The binder in this study covered a mostly helical patch on a bacterial HU family DNA-binding protein. That surface consists of two helices, the short loop joining them and a little of a neighboring strand, and it mixes small nonpolar side chains with threonines and acidic residues.

Target sequence: MTKQELAQKVSSDTGLSGNDAKTAVEATFEAIAAELAGGREVAVAGFGKFSVSERSAREGRNPATGETIQISASNAAKFSAAAGLKKQLNP

Starting binder, a 92-residue miniprotein: SSSDAIIAAAIAQAAVFLLALTSPKVADAMSIKDLDEILRMLRRDKRIVRREKRKHGKKSPRLRSLANSALNIIDRAIEIAKKRRRKKKARS

Folding the sequences together gives this model.
Amino acid sequence: MTKQELAQKVSSDTGLSGNDAKTAVEATFEAIAAELAGGREVAVAGFGKFSVSERSAREGRNPATGETIQISASNAAKFSAAAGLKKQLNP
Amino acid sequence: SSSDAIIAAAIAQAAVFLLALTSPKVADAMSIKDLDEILRMLRRDKRIVRREKRKHGKKSPRLRSLANSALNIIDRAIEIAKKRRRKKKARS
């Protein structure tokens, strides 16, 4: 499902116009990205929480050569499902 | 601009609530207290967007259009939240 298809489904399900549905979808993901970039979380009641996991810089190994390599620090987006969503997925 | 960011944040919050409220399983997991808090936040967002539209909308057609979209999204979310609240109260 593409973003455009998602917006059309949102329009159908909510009664929003096609343009308003597109605006809502785009604003939602843009806002989530902005909050995560600021180090904040986004919690959606009944759905789940978006957060950031930080991975520290560390040494690793090249499995082909055995050489020690530097693996730099990184940030990863994380999603944790709420209990209600988990139950929906595993009734 | 500052107004654009304020309106965009209101859109995002209203959109998240609207999508959650239109999912039967997600909405069924919400309590009446959850729905009352959602309504309070949406009504606050509506006041904020109206203020920004009033202050800056005449000189910026783009800002006025964005504010109108925000108000439509917020109003729809309020309508659905009230409907879910009525249904949940009737079952209790």

Every structure and outcome here came from computer prediction, and none from a laboratory measurement. Mutations always refer to the binder, and the target's residues are marked as such.

## Design 1: Ser2Met/Thr22Val

Both positions lay in the binder's first helix. The starting design could not be placed reliably on the target, so neither had known contacts. Predicted binding after Ser2Met/Thr22Val was on par with the start, which remained the best design so far. Val22 rested against target Thr14, while Met2 found no lasting partner.

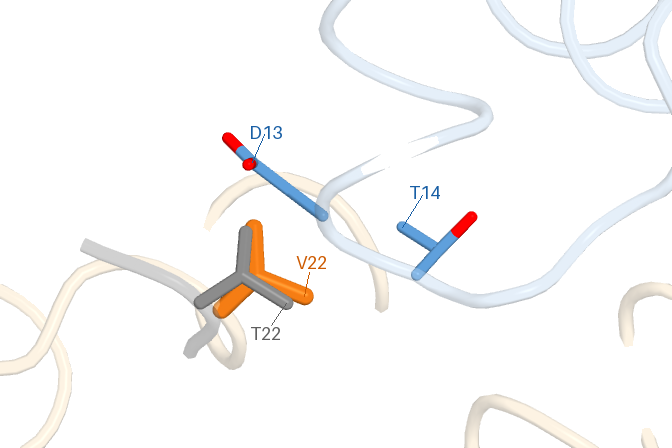
Thr22Val beside target Asp13 and Thr14, with the old side chain gray, the new one orange and target residues blue. Here and below, any dashes link polar atoms that lie close in one sampled model; only those that persist from model to model count as bonds in the text.

## Design 2: Ala8Met/Ala15Asp

These two first-helix alanines also had no established contacts. The computed result was poorer binding, and the pair was dropped. The binder's position stayed uncertain, so contacts could not explain the decline.

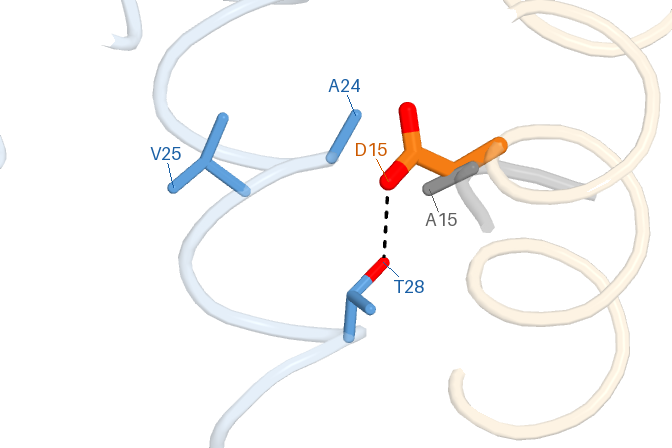
Ala15Asp with target Ala24, Val25 and Thr28.

## Design 3: Ala8Arg/Thr22Val

Again the original residues had no known partners. The model indicated that Ala8Arg/Thr22Val strengthened the interface, making this the best design so far. Arg8 formed a salt bridge with target Glu30, and Val22 lay against target Asp13 and Thr14. Since Val22 had brought no gain alongside Met2, the new charge pair probably mattered, although Arg8 was not tested alone.

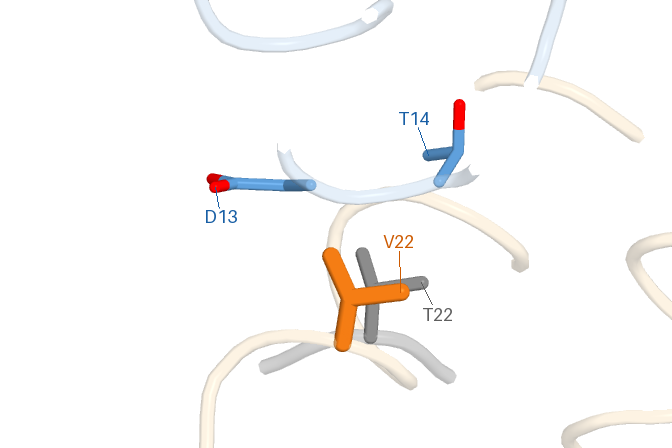
Thr22Val next to target Asp13 and Thr14.

## Design 4: Ile38Leu

Ile38, in the third helix, only grazed target Ala45. When leucine was introduced, predicted binding held steady, and the mutation was not kept. Leu38 had no persistent contact, while binder Ile11 gained one with target Ala24. Position 38 seemed too peripheral for so conservative a swap to matter.

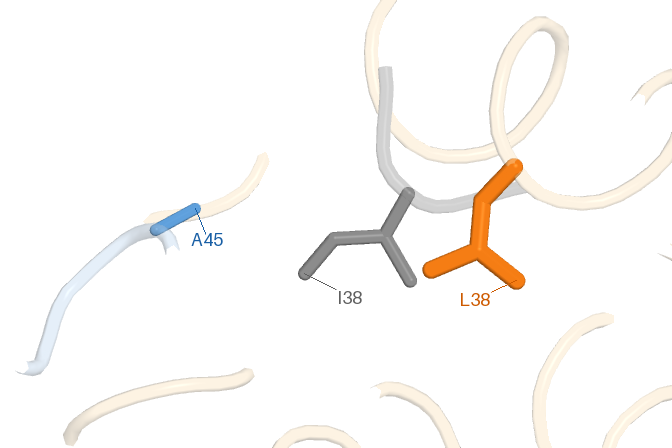
Ile38Leu near target Ala45.

## Design 5: Ala9Trp/Ser69Arg

Ala9 had no regular partner, whereas Ser69, in the fourth helix, hydrogen-bonded to target Asp20. The variant was predicted to lower affinity and was discarded. It no longer docked convincingly. Arginine can pair with aspartate, but it may have been too long for this spot, or the bulky tryptophan may have interfered.

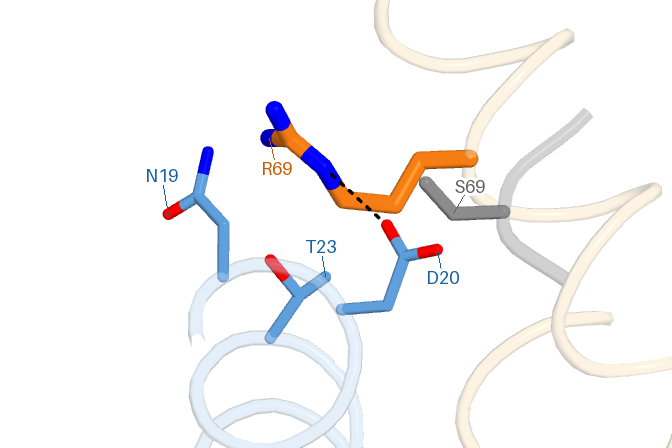
Ser69Arg with target Asn19, Asp20 and Thr23.

## Design 6: Arg8Asn/Arg76Leu

Arg8 held the salt bridge to target Glu30. Arg76, in the fourth helix, hydrogen-bonded to the backbone of target Thr14 and leaned on target Leu16. Modelled binding after these mutations was far worse than that of the best design so far, and the binder's placement became unreliable. Asparagine has no charge and leucine's side chain cannot donate a hydrogen bond, so two polar anchors were probably lost together.

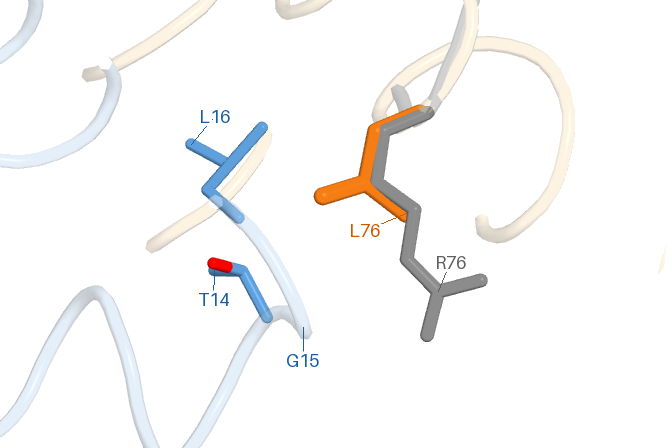
Arg76Leu, with the variant overlaid on the earlier design's pose, beside target Thr14, Gly15 and Leu16.

## Design 7: Leu18Arg/Arg76Gln

Leu18, in the first helix, nestled against target Thr14 and Leu16, the same residues Arg76 touched. The prediction was for much poorer binding, with no dependable docking. A charge at 18 plausibly suited this nonpolar contact badly, though glutamine at 76 could have contributed.

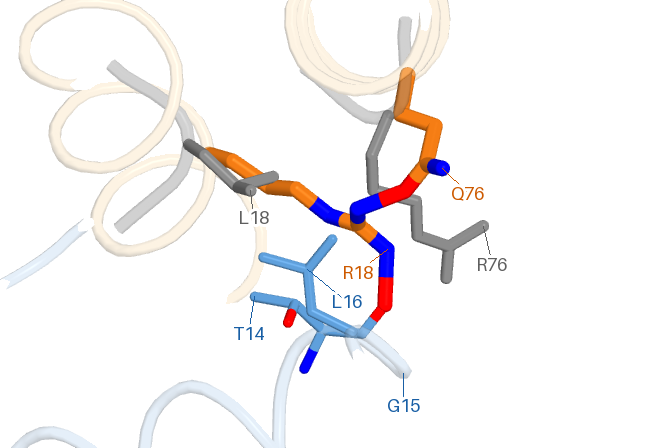
Leu18Arg and Arg76Gln around target Thr14, Gly15 and Leu16.

## Design 8: Ala12Ser/Leu18Trp

Ala12 brushed target Ala27, Thr28 and Ala31, while Leu18 sat on target Thr14 and Leu16. According to the model, the pair greatly weakened the interface and left the binding mode undefined. Tryptophan may have overfilled the leucine's space, and serine added polarity beside a largely nonpolar surface.

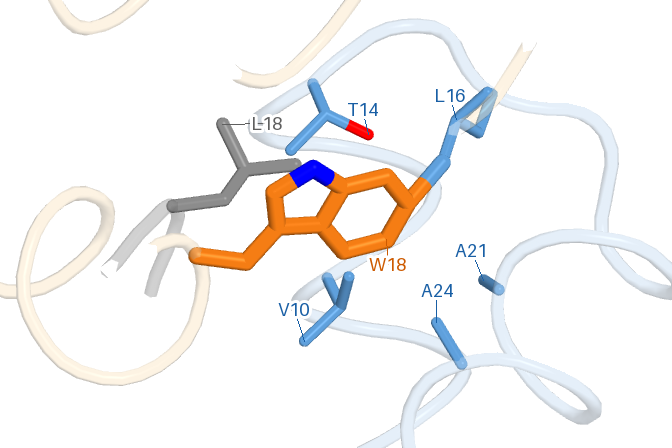
Leu18Trp among target Val10, Thr14, Leu16, Ala21 and Ala24.

## Design 9: Arg8Tyr/Arg76Asn

These mutations replaced the arginines that engaged target Glu30 and target Thr14 and Leu16. With both introduced, computed binding stayed about level, so the arginines were retained. Tyr8 lay on target Ala27, and Asn76 kept the backbone hydrogen bond while touching target Thr14 and Leu16.

Binder Leu19 and Ala29 gained contacts with target Val25 and Gly46, respectively, while binder Ile11, Leu18 and Val22 each lost one. New packing apparently offset the missing salt bridge.

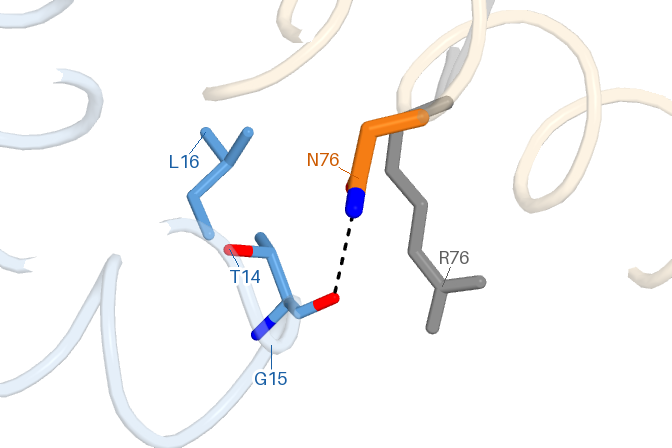
Arg76Asn with target Thr14, Gly15 and Leu16.

## Design 10: Leu18Phe/Leu66Ile

Leu18 contacted target Thr14 and Leu16, and Leu66, in the fourth helix, just reached target Thr23. This variant was predicted to lower affinity sharply and had no trustworthy placement. Both mutations preserved hydrophobicity, which suggested a problem of shape, perhaps the rigid ring at 18.

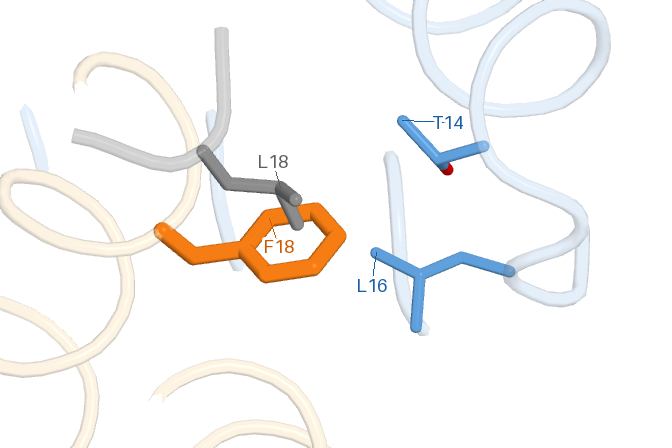
Leu18Phe beside target Thr14 and Leu16.

## Design 11: Ala9Leu/Leu18Tyr

Ala9 lacked a steady partner, unlike Leu18 with its hold on target Thr14 and Leu16. Predicted binding fell far below that of the best design so far, and the docking was again uncertain. Arginine and three aromatic residues at 18 had now all accompanied large losses. Each came with a second mutation, but the pattern pointed to a close fit around leucine.

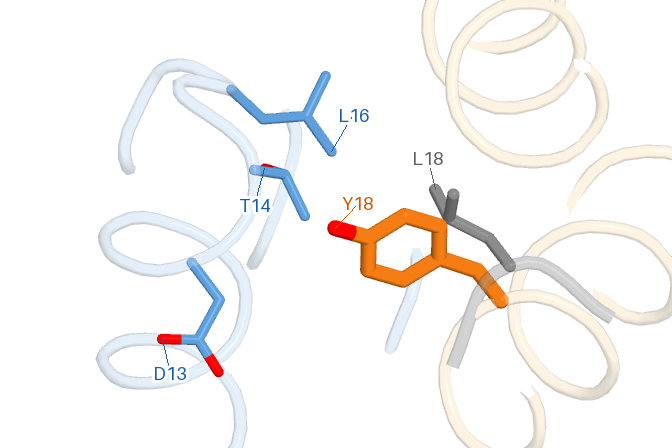
Leu18Tyr near target Asp13, Thr14 and Leu16.

## Design 12: Asn72Arg

Asn72, in the fourth helix, hydrogen-bonded to target Asp20. The computed result was improved binding, and this became the best design so far. Arg72 formed a salt bridge with the same aspartate. In addition, binder Arg8 settled against target Glu30, Ile11 against target Ala24, and Leu19 against target Thr14. This lone mutation could take the credit, probably because it added charge attraction to an existing polar contact.

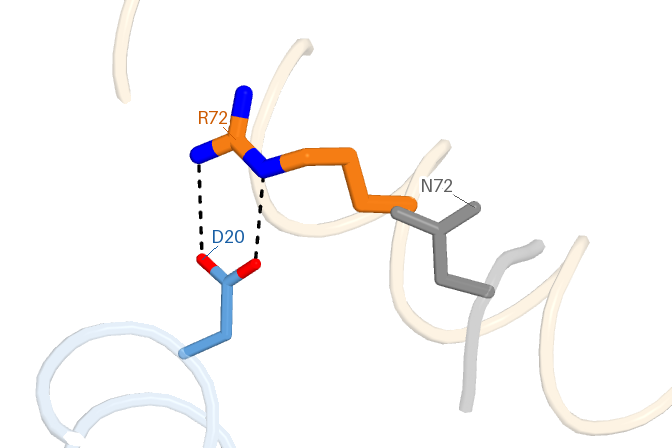
Asn72Arg with target Asp20.

## Design 13: Asp4Leu/Ala15Val

In the first helix, Asp4 made no consistent contact and Ala15 touched target Ala24. The model suggested a stronger interface, and both mutations were carried forward. Val15 still met target Ala24, while Leu4 had no steady partner. Binder Ser69 gained packing with target Thr23, although binder Ile11, Leu19 and Ile73 each gave up a contact. Valine may have filled the space over the small alanine better, but removing an acid near an acidic surface could also have helped.

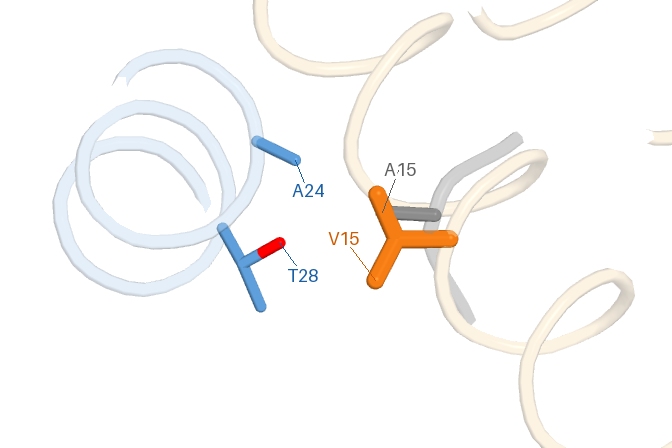
Ala15Val facing target Ala24 and Thr28.

## Design 14: Ala29Lys/Arg72Asn

Ala29, in the second helix, had no stable contact, and Arg72 lay against target Asp20 in a salt bridge. When these mutations were introduced, predicted binding declined, and they were not kept. Lys29 found no partner, and Asn72 offered only a hydrogen bond to the aspartate. This mirrored design 12 and supported the value of a positive charge at 72.

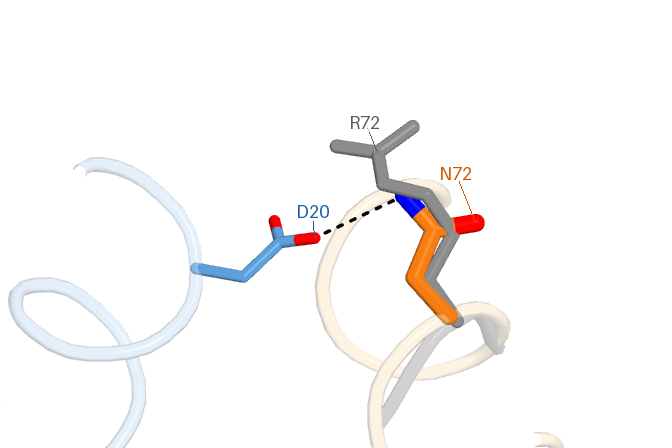
Arg72Asn opposite target Asp20.

## Design 15: Arg8Tyr/Ile80Thr

Arg8 now lay across target Ala27 and Glu30 while keeping its salt bridge, and Ile80, in the fourth helix, skimmed target Thr14. The variant was predicted to reduce affinity and was set aside. Tyr8 preserved the packing without the charge pair, and Thr80 made no lasting contact. Binder Leu19 and Ile73 regained contacts, and Arg76 hydrogen-bonded to the backbone of target Gly15, yet these gains apparently did not compensate. Because Tyr8 had been tolerated in design 9, the decline could not be pinned on it alone.

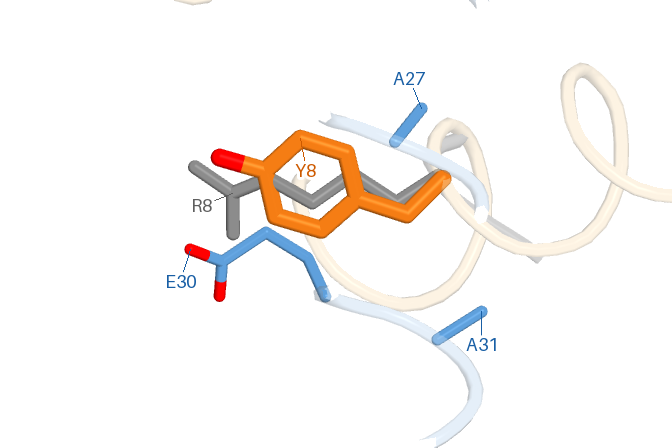
Arg8Tyr with target Ala27, Glu30 and Ala31.

## Design 16: Leu63Ile/Ala70Gly

Neither of these fourth-helix residues touched the target consistently. Modelled binding after Leu63Ile/Ala70Gly surpassed that of the best design so far, and both mutations were kept. The new residues also lacked steady contacts. However, binder Ser69 gained a hydrogen bond to target Thr23 and Ile73 came against target Asp20 and Thr23, while Ile11 lost target Ala24. The effect was presumably indirect, perhaps a small shift in how the helix sat.

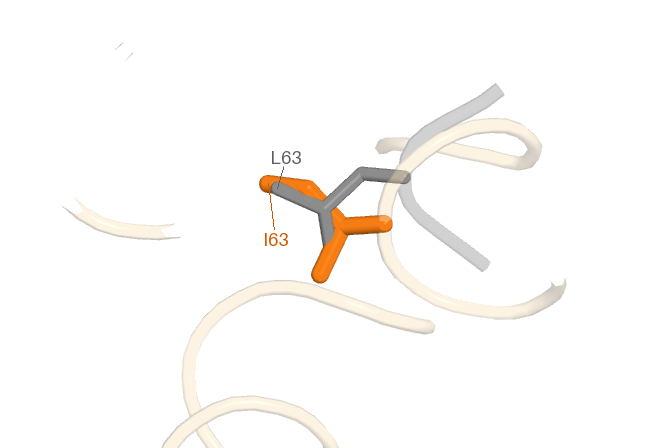
Leu63Ile, with no target residue near enough to be drawn.

## Design 17: Leu19Tyr/Arg76Asn

Leu19, in the first helix, rested on target Val10, while Arg76 bonded to the backbone of target Thr14 and touched target Leu16. The prediction was poorer binding, and the pair was dropped. Asn76 kept both interactions, but Tyr19 met target Val44 and Phe47 instead of Val10. Binder Leu18 lost target Leu16, and Val22 lost target Thr14. The larger ring may have displaced the helix, though those two contacts also vanished in design 9, which shared Asn76.

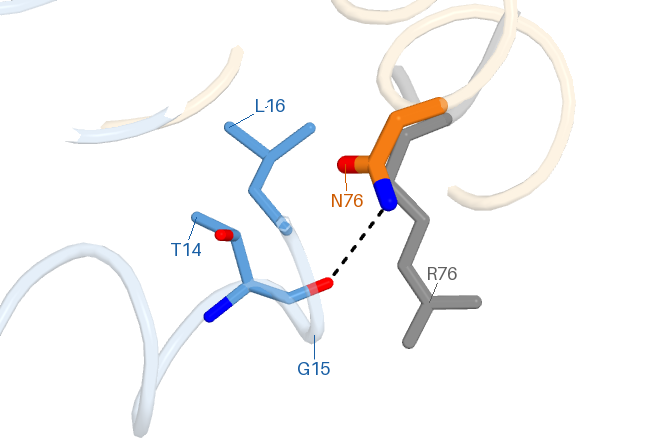
Arg76Asn beside target Thr14, Gly15 and Leu16.

## What the predictions favor

Design 16 was the best overall, with a confidently modelled interface and far better predicted binding than the start. It carried Asp4Leu/Ala8Arg/Ala15Val/Thr22Val/Leu63Ile/Ala70Gly/Asn72Arg.

Final binder: SSSLAIIRAAIAQAVVFLLALVSPKVADAMSIKDLDEILRMLRRDKRIVRREKRKHGKKSPRIRSLANSGLRIIDRAIEIAKKRRRKKKARS

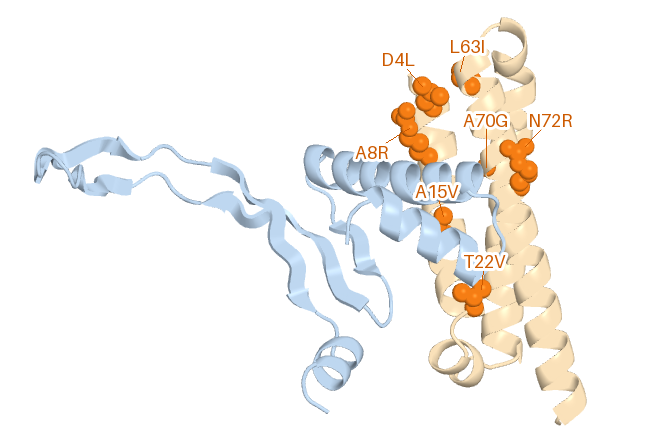
The final complex, with the target pale blue, the binder pale orange and side chains that differ from the start as orange spheres.

The predictions favored an interface carried by the binder's first and fourth helices, with compact aliphatic side chains along the first. Ile11, Ala12 and Val15 covered target Ala27, Thr28 and Ala24, respectively. Leu18 fitted against target Thr14 and Leu16, Leu19 against target Val10, and Val22 against target Asp13 and Thr14. From the fourth helix, Ile73 spanned target Leu16, Asp20, Thr23 and Ala24.

Around this core, the model favored arginine facing the target's acids, most clearly at 72 for Asp20 and more tentatively at 8 for Glu30. The small, polar Ser69 hydrogen-bonded to target Asp20 and Thr23. Position 76 appeared to need a donor for the backbone of target Thr14, which arginine or asparagine supplied, although only arginine was carried forward.

The predictions argued most strongly against aromatic or charged replacements for Leu18. Asparagine at 8, aspartate at 15, tyrosine at 19, arginine at 69, and leucine or glutamine at 76 also appeared in poorer designs, but always with a second mutation, so each is only a tentative choice to avoid.